# Shaping a minibinder against dihydroneopterin aldolase

The starting design is a three-helix minibinder of 66 residues, set against dihydroneopterin aldolase from Methanonatronarchaeia. All structures and binding outcomes here are computed; none has been measured.

Target sequence: MNSKIEDSGLFSGNVGDGERCCFELGISLATVFHQFVGTPVGLDSVSEVEKAIETSVCEQPFVIDVKIEISRDEWDGYSSLKPEEINAWVTVSYNDVTVYGRLSFVEELDYPLMWIEEKEVK

Starting binder: MDYDEFIKIIRKRLKALAKFNPDLTEDDIEDYVYVYFGALQIFSGEGDEEILEIFNEFFDEILKSL

Computed backbone of the complex, before any changes:
């Protein structure tokens, strides 16, 4: 990927490295949903689908690690991946900032939530 | 998507986050604005309206439960 895109002024003004890192995290977490919700998944294929998501998202700029876990109470054959079944751990690094983000369904909220577990500045 | 719709969606998502983690600082909130701004860049593409409706419906249902 050409680093000139990062220098193009897309984030003109007072956007810090932490904020840029958080923006890239949001892109990566949303990509998990955007590309893969609705994908047919069964017990025999779930591991391959998890790896496919991990590989695809990890190719995005600044993403250094991705873990995906698809959780389903009953594997009743083969059905479309739902938002509440996806668990994601995504690590993004921009300059000296590293952000560890999560995407998971939070039962108390009845909501698939994206959040920051940890932010490190070196 | 126009900025008014974007801001409404961001506000709804921050409200859900605040219930999940009520100890958020102002710096945390700014970080989350950027997270959700990035996420909405993906969801606001043409053809993604269905996924955005799913997020909005879950968020709206939580609000109604209050």
């Amino acid at each position: 990927m050409n680093s000139k895109i990062e220098d193009s002024g897309l984030f003109s003004g007072n956007v810090g490295d932490g904020e840029r890192c958080c923006f890239e995290l949001g892109i990566s977490l949303a990509t998990v949903f955007h590309q893969f919700v609705g994908t047919p998944v069964g017990l025999d294929s779930v591991s391959e689908v998890e790896k496919a998501i991990e590989t695809s998202v990890c190719e995005q700029p600044f993403v250094i690690d991705v873990k995906i876990e698809i959780s389903r109470d009953e594997w009743d054959g083969y059905s479309s991946l739902k938002p509440e079944e996806i668990n994601a751990w995504v690590t993004v690094s921009y300059n000296d900032v590293t952000v560890y983000g999560r995407l998971s369904f939070v039962e108390e909220l009845d909501y698939p939530l994206m959040w920051i577990e940890e932010k490190e500045v070196k | 998507m126009d900025y008014d719709e974007f801001i409404k969606i961001i506000r709804k998502r921050l409200k859900a986050l605040a219930k999940f983690n009520p100890d958020l600082t102002e710096d945390d909130i700014e970080d989350y604005v950027y997270v959700y701004f990035g996420a909405l860049q993906i969801f606001s593409g043409e053809g993604d309206e269905e996924i955005l409706e799913i997020f909005n419906e879950f968020f709206d249902e939580i609000l109604k439960s209050l």

The binder's helix 2 makes most of the contact. Its Y34, V35, F37, A39, Q41, I42 and F43 line a helical stretch of the target, from E19 to H34. Binder Y32 and Y36 hydrogen-bond to the strand backbone at target I116 and M114, and binder D31 forms a salt bridge with target K119. From helix 1, A16 meets target Y111, K19 meets target L109, and F20 rests against target V106, L113 and W115.

Each mutant is made from, and compared with, the best design so far, called the reference.

## Helix 3 and the main binding face

What do F55H, E61Q and I62A do together? The mutant ranks level with the reference, which stays. These helix 3 positions have no lasting contact with the target before or after, so the interface appears indifferent to their polarity and size.

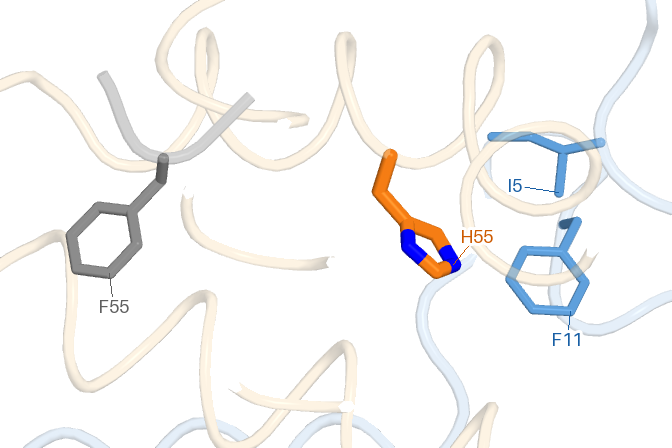
F55H near target I5 and F11, with the old binder laid onto the new pose; in close-ups, the old side chain is gray, the new one orange and the target's residues blue. These views use one predicted model apiece and draw its polar contacts as dashes; the text goes by what most predictions agree on, which may be fewer bonds.

How does F20M, D31T and F43W fare as a set? It is a predicted loss and is dropped. M20 keeps target V106 and L113 but loses W115. Uncharged T31 still touches target C22 but gives up the K119 salt bridge, and W43 leaves target A30, F33 and H34. New helix 3 contacts with target I5, L10 and F23 apparently do not compensate.

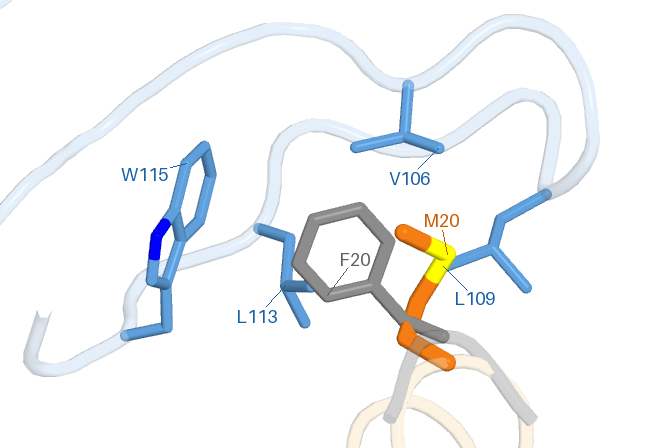
F20M with target V106, L109, L113 and W115.

Does F59W alone make a difference? The modelled interaction is essentially unchanged, and the edit is not kept. Neither ring at this helix 3 position engages the target, so the larger one has no evident surface to cover.

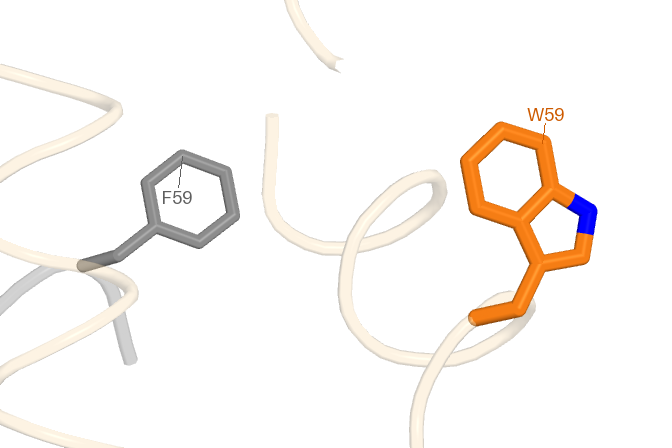
F59W, with the old binder laid onto the new pose and no target residue close enough to draw.

What follows from D31Y, F37S and F55L? This mutant ranks far lower and is discarded. It has no reliable pose, so its contacts are unknown. It removes the charge that pairs with target K119 and the ring that covers target F23, and either could matter. Binder F55 had no regular partner.

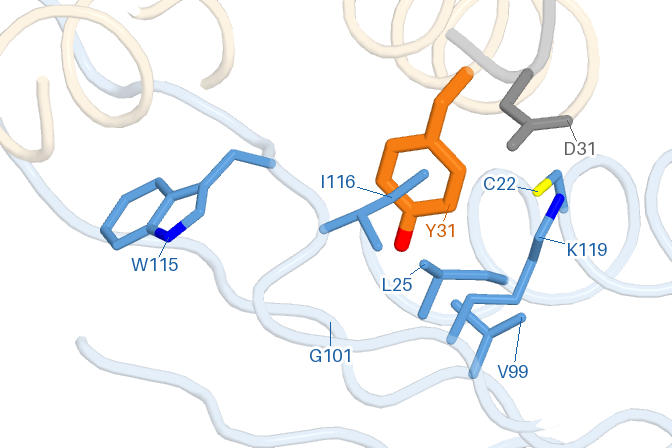
D31Y, laid onto the earlier design's pose, with target C22, L25, V99, G101, W115, I116 and K119.

And V35L with G38Y and I62Y? The result is a large predicted loss, and the reference stands. The mutant cannot be placed with confidence. Binder V35 sat against target C22 and I116, while G38 skimmed target F23, G26 and I27; I62 was off the interface. Larger side chains at 35 or 38 plausibly push the facing helices apart.

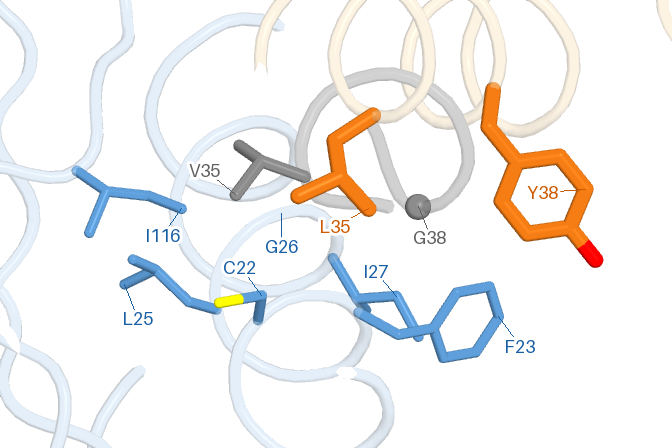
V35L and G38Y with target C22, F23, L25, G26, I27 and I116.

## Along the edges of helix 2

Where do E30I, I51V and E61A leave the design? It ranks about the same, so none is retained. Binder E30 lay near target E19, another negative charge, and I30 replaces that pairing with a simple touch. Relieving the likely repulsion brings no visible benefit in this combination. Both helix 3 positions remain out of contact.

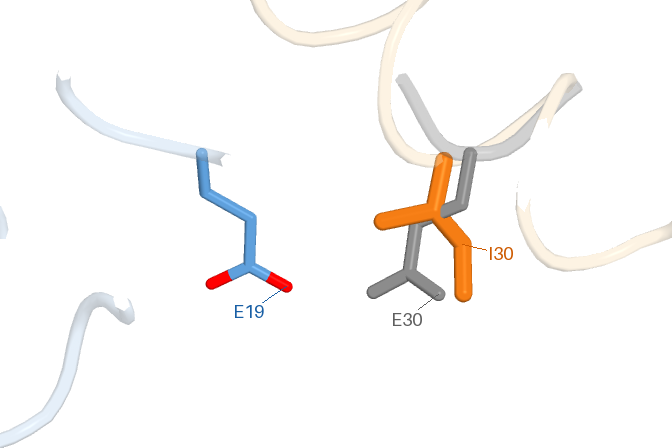
E30I beside target E19.

What about F37W, I42Q, I51Q and F55Y? By the score the mutant is equivalent, and the reference remains. W37 keeps target F23 and reaches L10 as well. Q42 holds target I27 and A30, loses H34 and hydrogen-bonds to target T31, perhaps an even trade. The helix 3 edits make no contact.

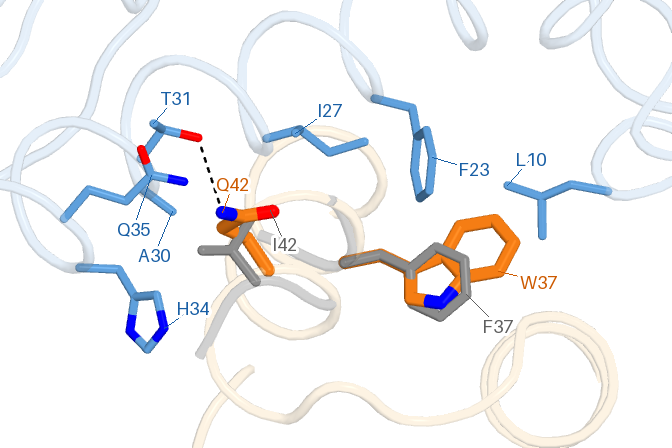
I42Q and F37W with target L10, F23, I27, A30, T31, H34 and Q35.

## Helix 1 and the end of helix 2

What happens with L17V alone? The modelled interaction gets stronger, and this becomes the reference. Both side chains at this helix 1 position only graze target L113, M114 and W115, so the contacts do not explain the gain. The shorter valine may let the helix settle more comfortably against the strand.

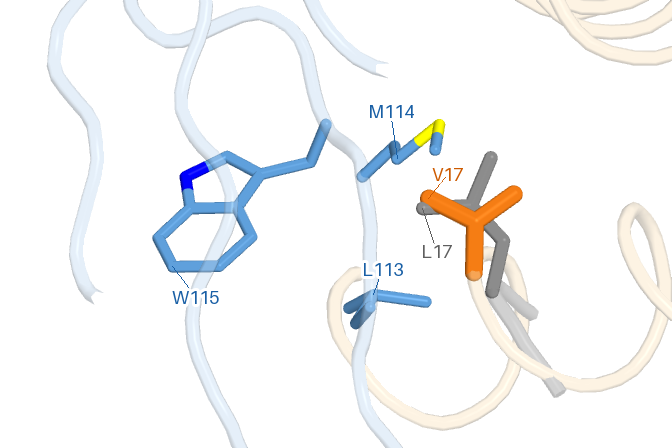
L17V with target L113, M114 and W115.

How do A16S, F20L, F37Y and F43M compare? The mutant is inferior by the score and is set aside. S16 moves from target Y111 to L109 and L113, while binder K19 loses L109. L20 merely brushes target L113, where phenylalanine covered V106, L113 and W115. M43 keeps target A30 but loses F33 and M114, and Y37 adds target L10 and F11 to F23. The thinner coverage at 20 is a plausible cause, though not an isolated one.

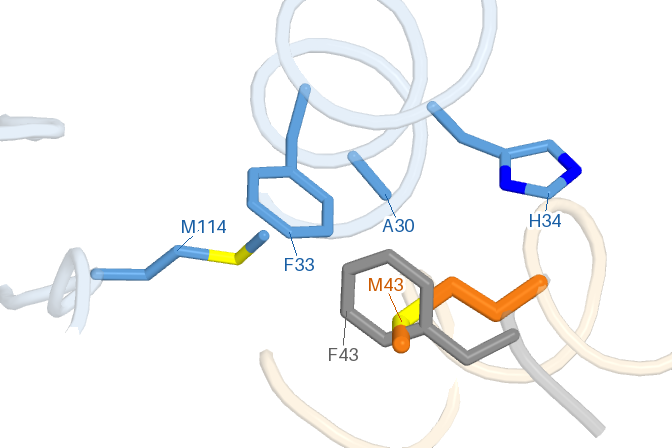
F43M with target A30, F33, H34 and M114.

What comes of pairing A39L with I42A? The mutant ranks lower and is not carried forward. L39 adds target A30 to G26 and M114, whereas A42 keeps target I27 but loses A30 and H34. The pose shifts, with binder F43 leaving target M114 and binder L52 leaving target F11. Leucine may wedge the helices apart, or alanine may leave a gap.

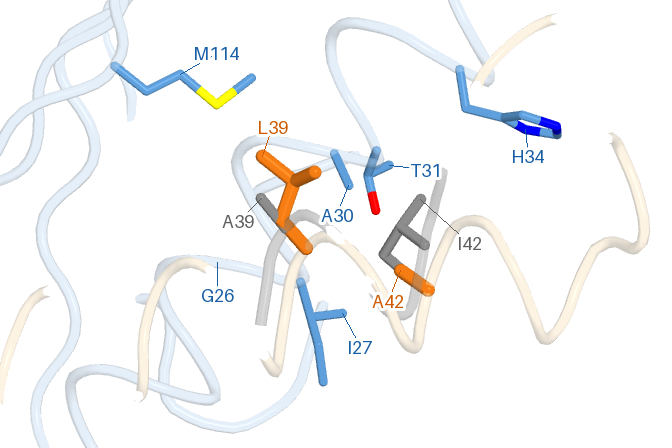
A39L and I42A with target G26, I27, A30, T31, H34 and M114.

And I42V with F43E? This is a predicted gain, and both edits enter the reference. V42 preserves isoleucine's contacts with target I27, A30 and H34 using less bulk. E43 touches target A30 but gives up the ring's contacts with F33 and M114. The contacts offer no clear reason for the gain, but an aromatic at 43 is evidently dispensable.

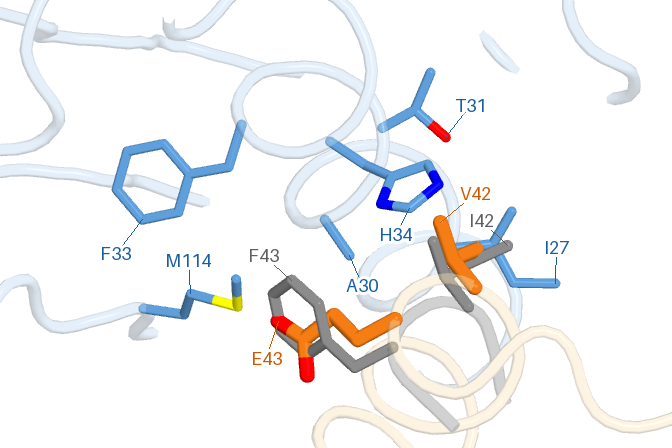
I42V and F43E with target I27, A30, T31, F33, H34 and M114.

## Around target Y111, F23 and W115

Does A16R change the ranking? It holds about even, so alanine stays. R16 lies against target Y111 and adds a hydrogen bond to it, but binder K12 loses its contact with that ring. One long side chain may simply be replacing another.

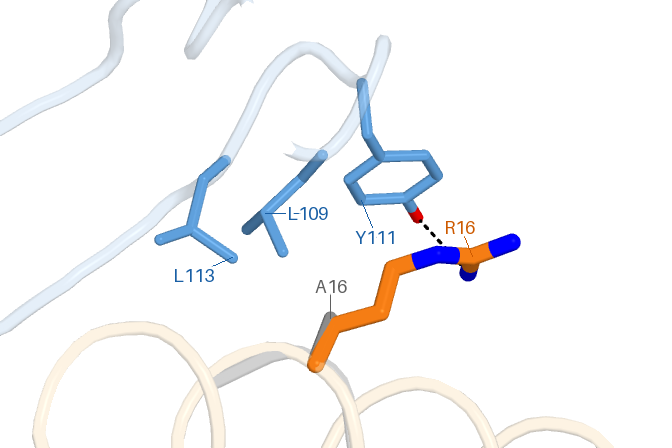
A16R with target L109, Y111 and L113.

How do Y34H, Q41Y and D48E perform? There is no appreciable predicted change, and the reference is kept. The smaller ring at binder 34 retains target E19, C22 and F23 but loses F11 and V15. Y41 settles onto target I5, F23 and I27, which glutamine only skimmed, so the two changes may cancel. E48 loses a faint touch on target K4.

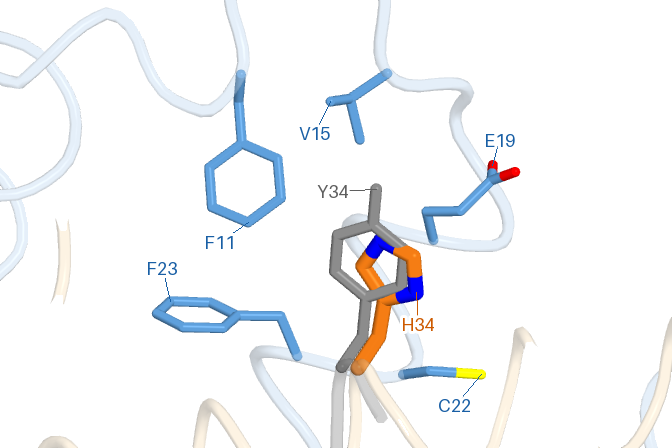
Y34H with target F11, V15, E19, C22 and F23.

What is the effect of K12R, K19Y, N21F and F55L? The mutant is superior by the score, and all four are adopted. F21, in the loop after helix 1, meets target W115 where asparagine had no partner, and binder I51 gains target F23. Binder positions 12, 19 and 55 lose target Y111, L109 and L10 respectively, while A16 leaves Y111 and F20 leaves W115. The new aromatic pairing is a reasonable, unproven explanation.

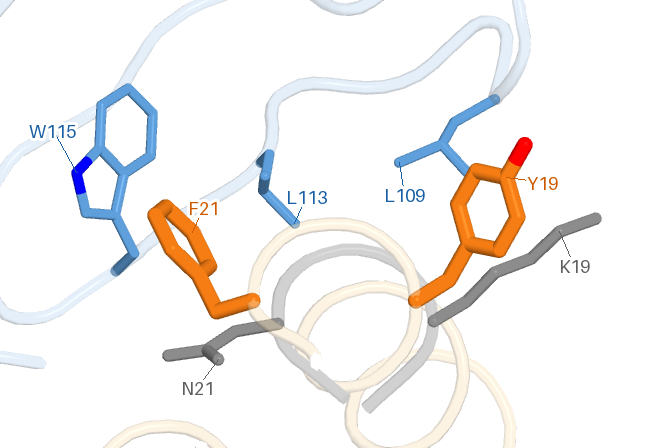
K19Y and N21F with target L109, L113 and W115.

What if F21D is combined with V42I? The modelled interaction gets weaker, so F21 and V42 stay. Charged D21 abandons target W115, binder F20 loses target L113, and binder E30 comes near the like charge of target E19. I42 touches the same residues as valine, which points toward position 21 without ruling out a cost at 42.

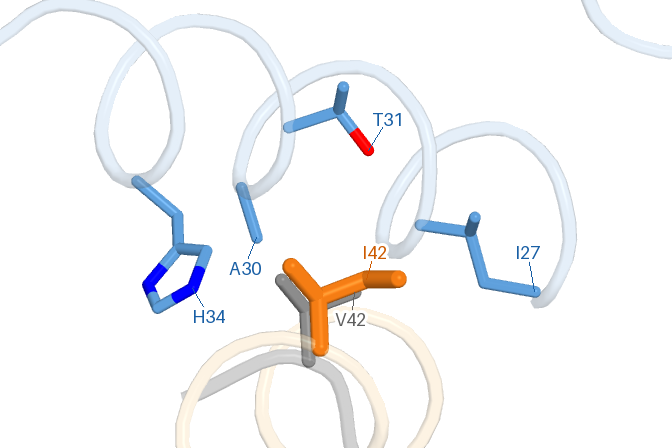
V42I with target I27, A30, T31 and H34.

## Helix 3 and the flanks of the interface

Does the charge reversal K64D register? The ranking hardly moves, and lysine is retained. This position near the end of helix 3 is clear of the target with either side chain, which probably makes its charge unimportant.

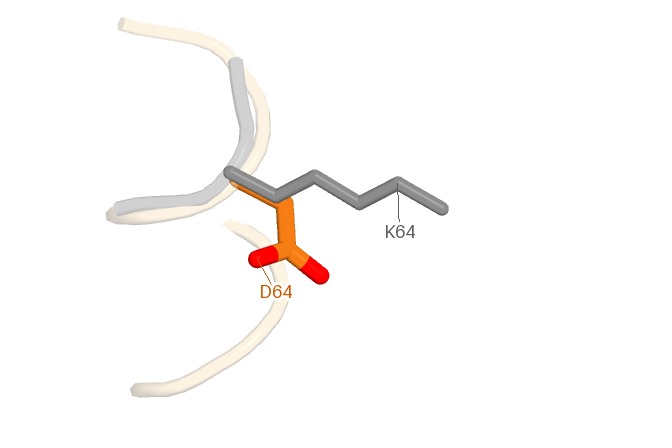
K64D, with no target residue close enough to draw.

How does V17M fare alongside F37L? The pair gives a predicted loss and is dropped. M17 presses on target L113 and W115, which valine only grazed, but binder F20 loses L113. L37 still meets target F23, binder E43 gains target H34, and binder E30 again nears target E19. Crowding at 17 would fit the earlier gain from shortening it, although losing the ring at 37 may contribute.

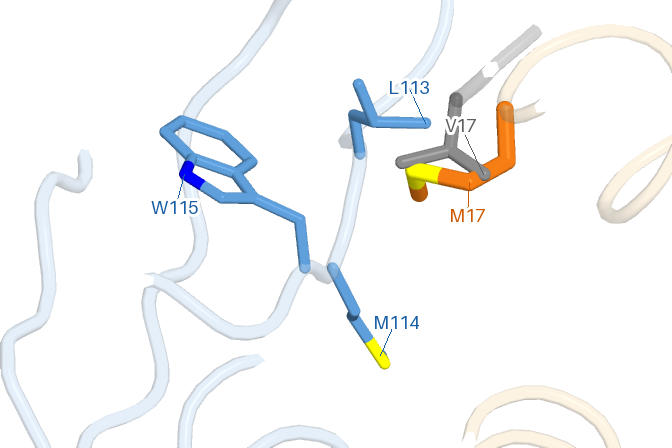
V17M with target L113, M114 and W115.

What do R13Q, G38L, E43K and L52Q bring? The mutant is far inferior by the score, leaving the reference in place. No trustworthy pose emerges. Previously, binder R13 hydrogen-bonded to target Y111, E43 lay lightly by target A30, H34 and M114, and L52 covered target L10, F11 and F23. Filling the narrow space at binder G38 is again a suspect, as is making 52 polar.

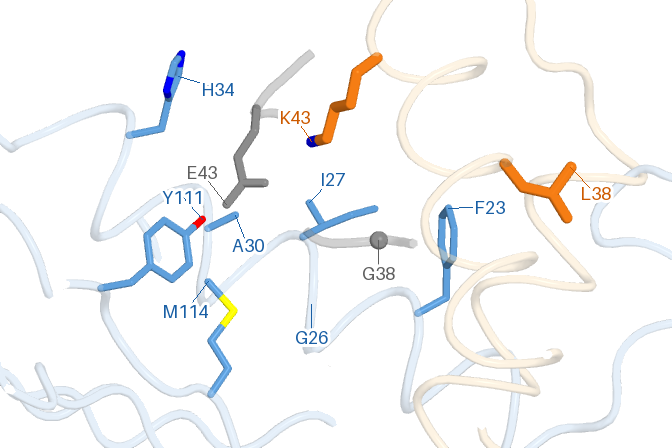
E43K and G38L, laid onto the earlier design's pose, with target F23, G26, I27, A30, H34, Y111 and M114.

What results from R13E, Y19K and Q41V? The mutant ranks higher and becomes the reference. E13 keeps a hydrogen bond to target Y111 and also lies against its ring, where binder R12 and A16 regain contact. Restored K19 returns to target L109, nonpolar V41 sits on target F23, and binder E43 meets target H34. The benefit could come from either helix.

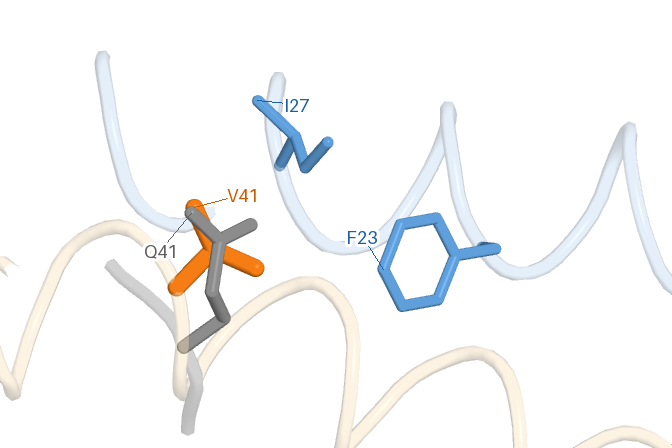
Q41V with target F23 and I27.

## What this target wants from a binder

That last mutant is the best overall. It ranks far higher than the start, has a confident predicted interface, and carries K12R, R13E, L17V, N21F, Q41V, I42V, F43E and F55L.

Final binder: MDYDEFIKIIRRELKAVAKFFPDLTEDDIEDYVYVYFGALVVESGEGDEEILEILNEFFDEILKSL

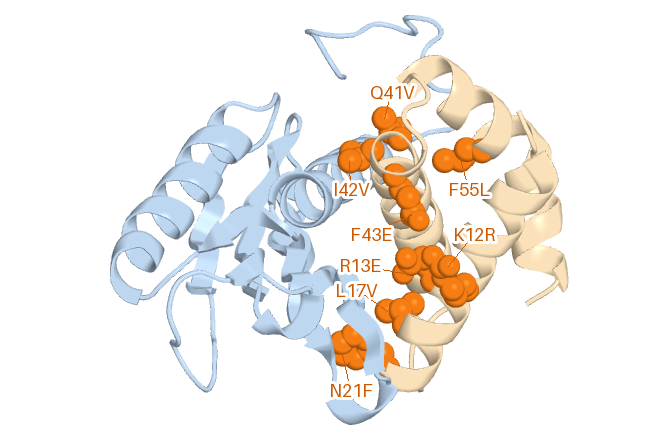
The whole final complex, with the target pale blue, the binder pale orange and the side chains that differ from the start as orange spheres.

The predictions favor a close-fitting helix 2, with compact binder residues V35, G38, A39, V41 and V42 along the target helix and rings at 34 and 37 beside target F23. Binder Y32 and Y36, never varied, hydrogen-bond to the target strand, and acidic D31 pairs with target K119. Glutamate serves at binder 43, and nonpolar I51 and L52 help cover target F23.

Around helix 1, they favor a short side chain at binder 17, F20 on the hydrophobic patch of target V106, L109 and L113, and F21 against target W115. Hydrogen-bonding side chains at binder 12 and 13 suit target Y111.

They argue against adding bulk at binder 35, 38 or 39, removing the charge at 31, making 52 polar, or giving up the rings at 20, 21 and 37. These cautions come from combined edits, and only L17V shows a predicted gain in isolation. Edits at binder 59 and 64, away from the target, offer little.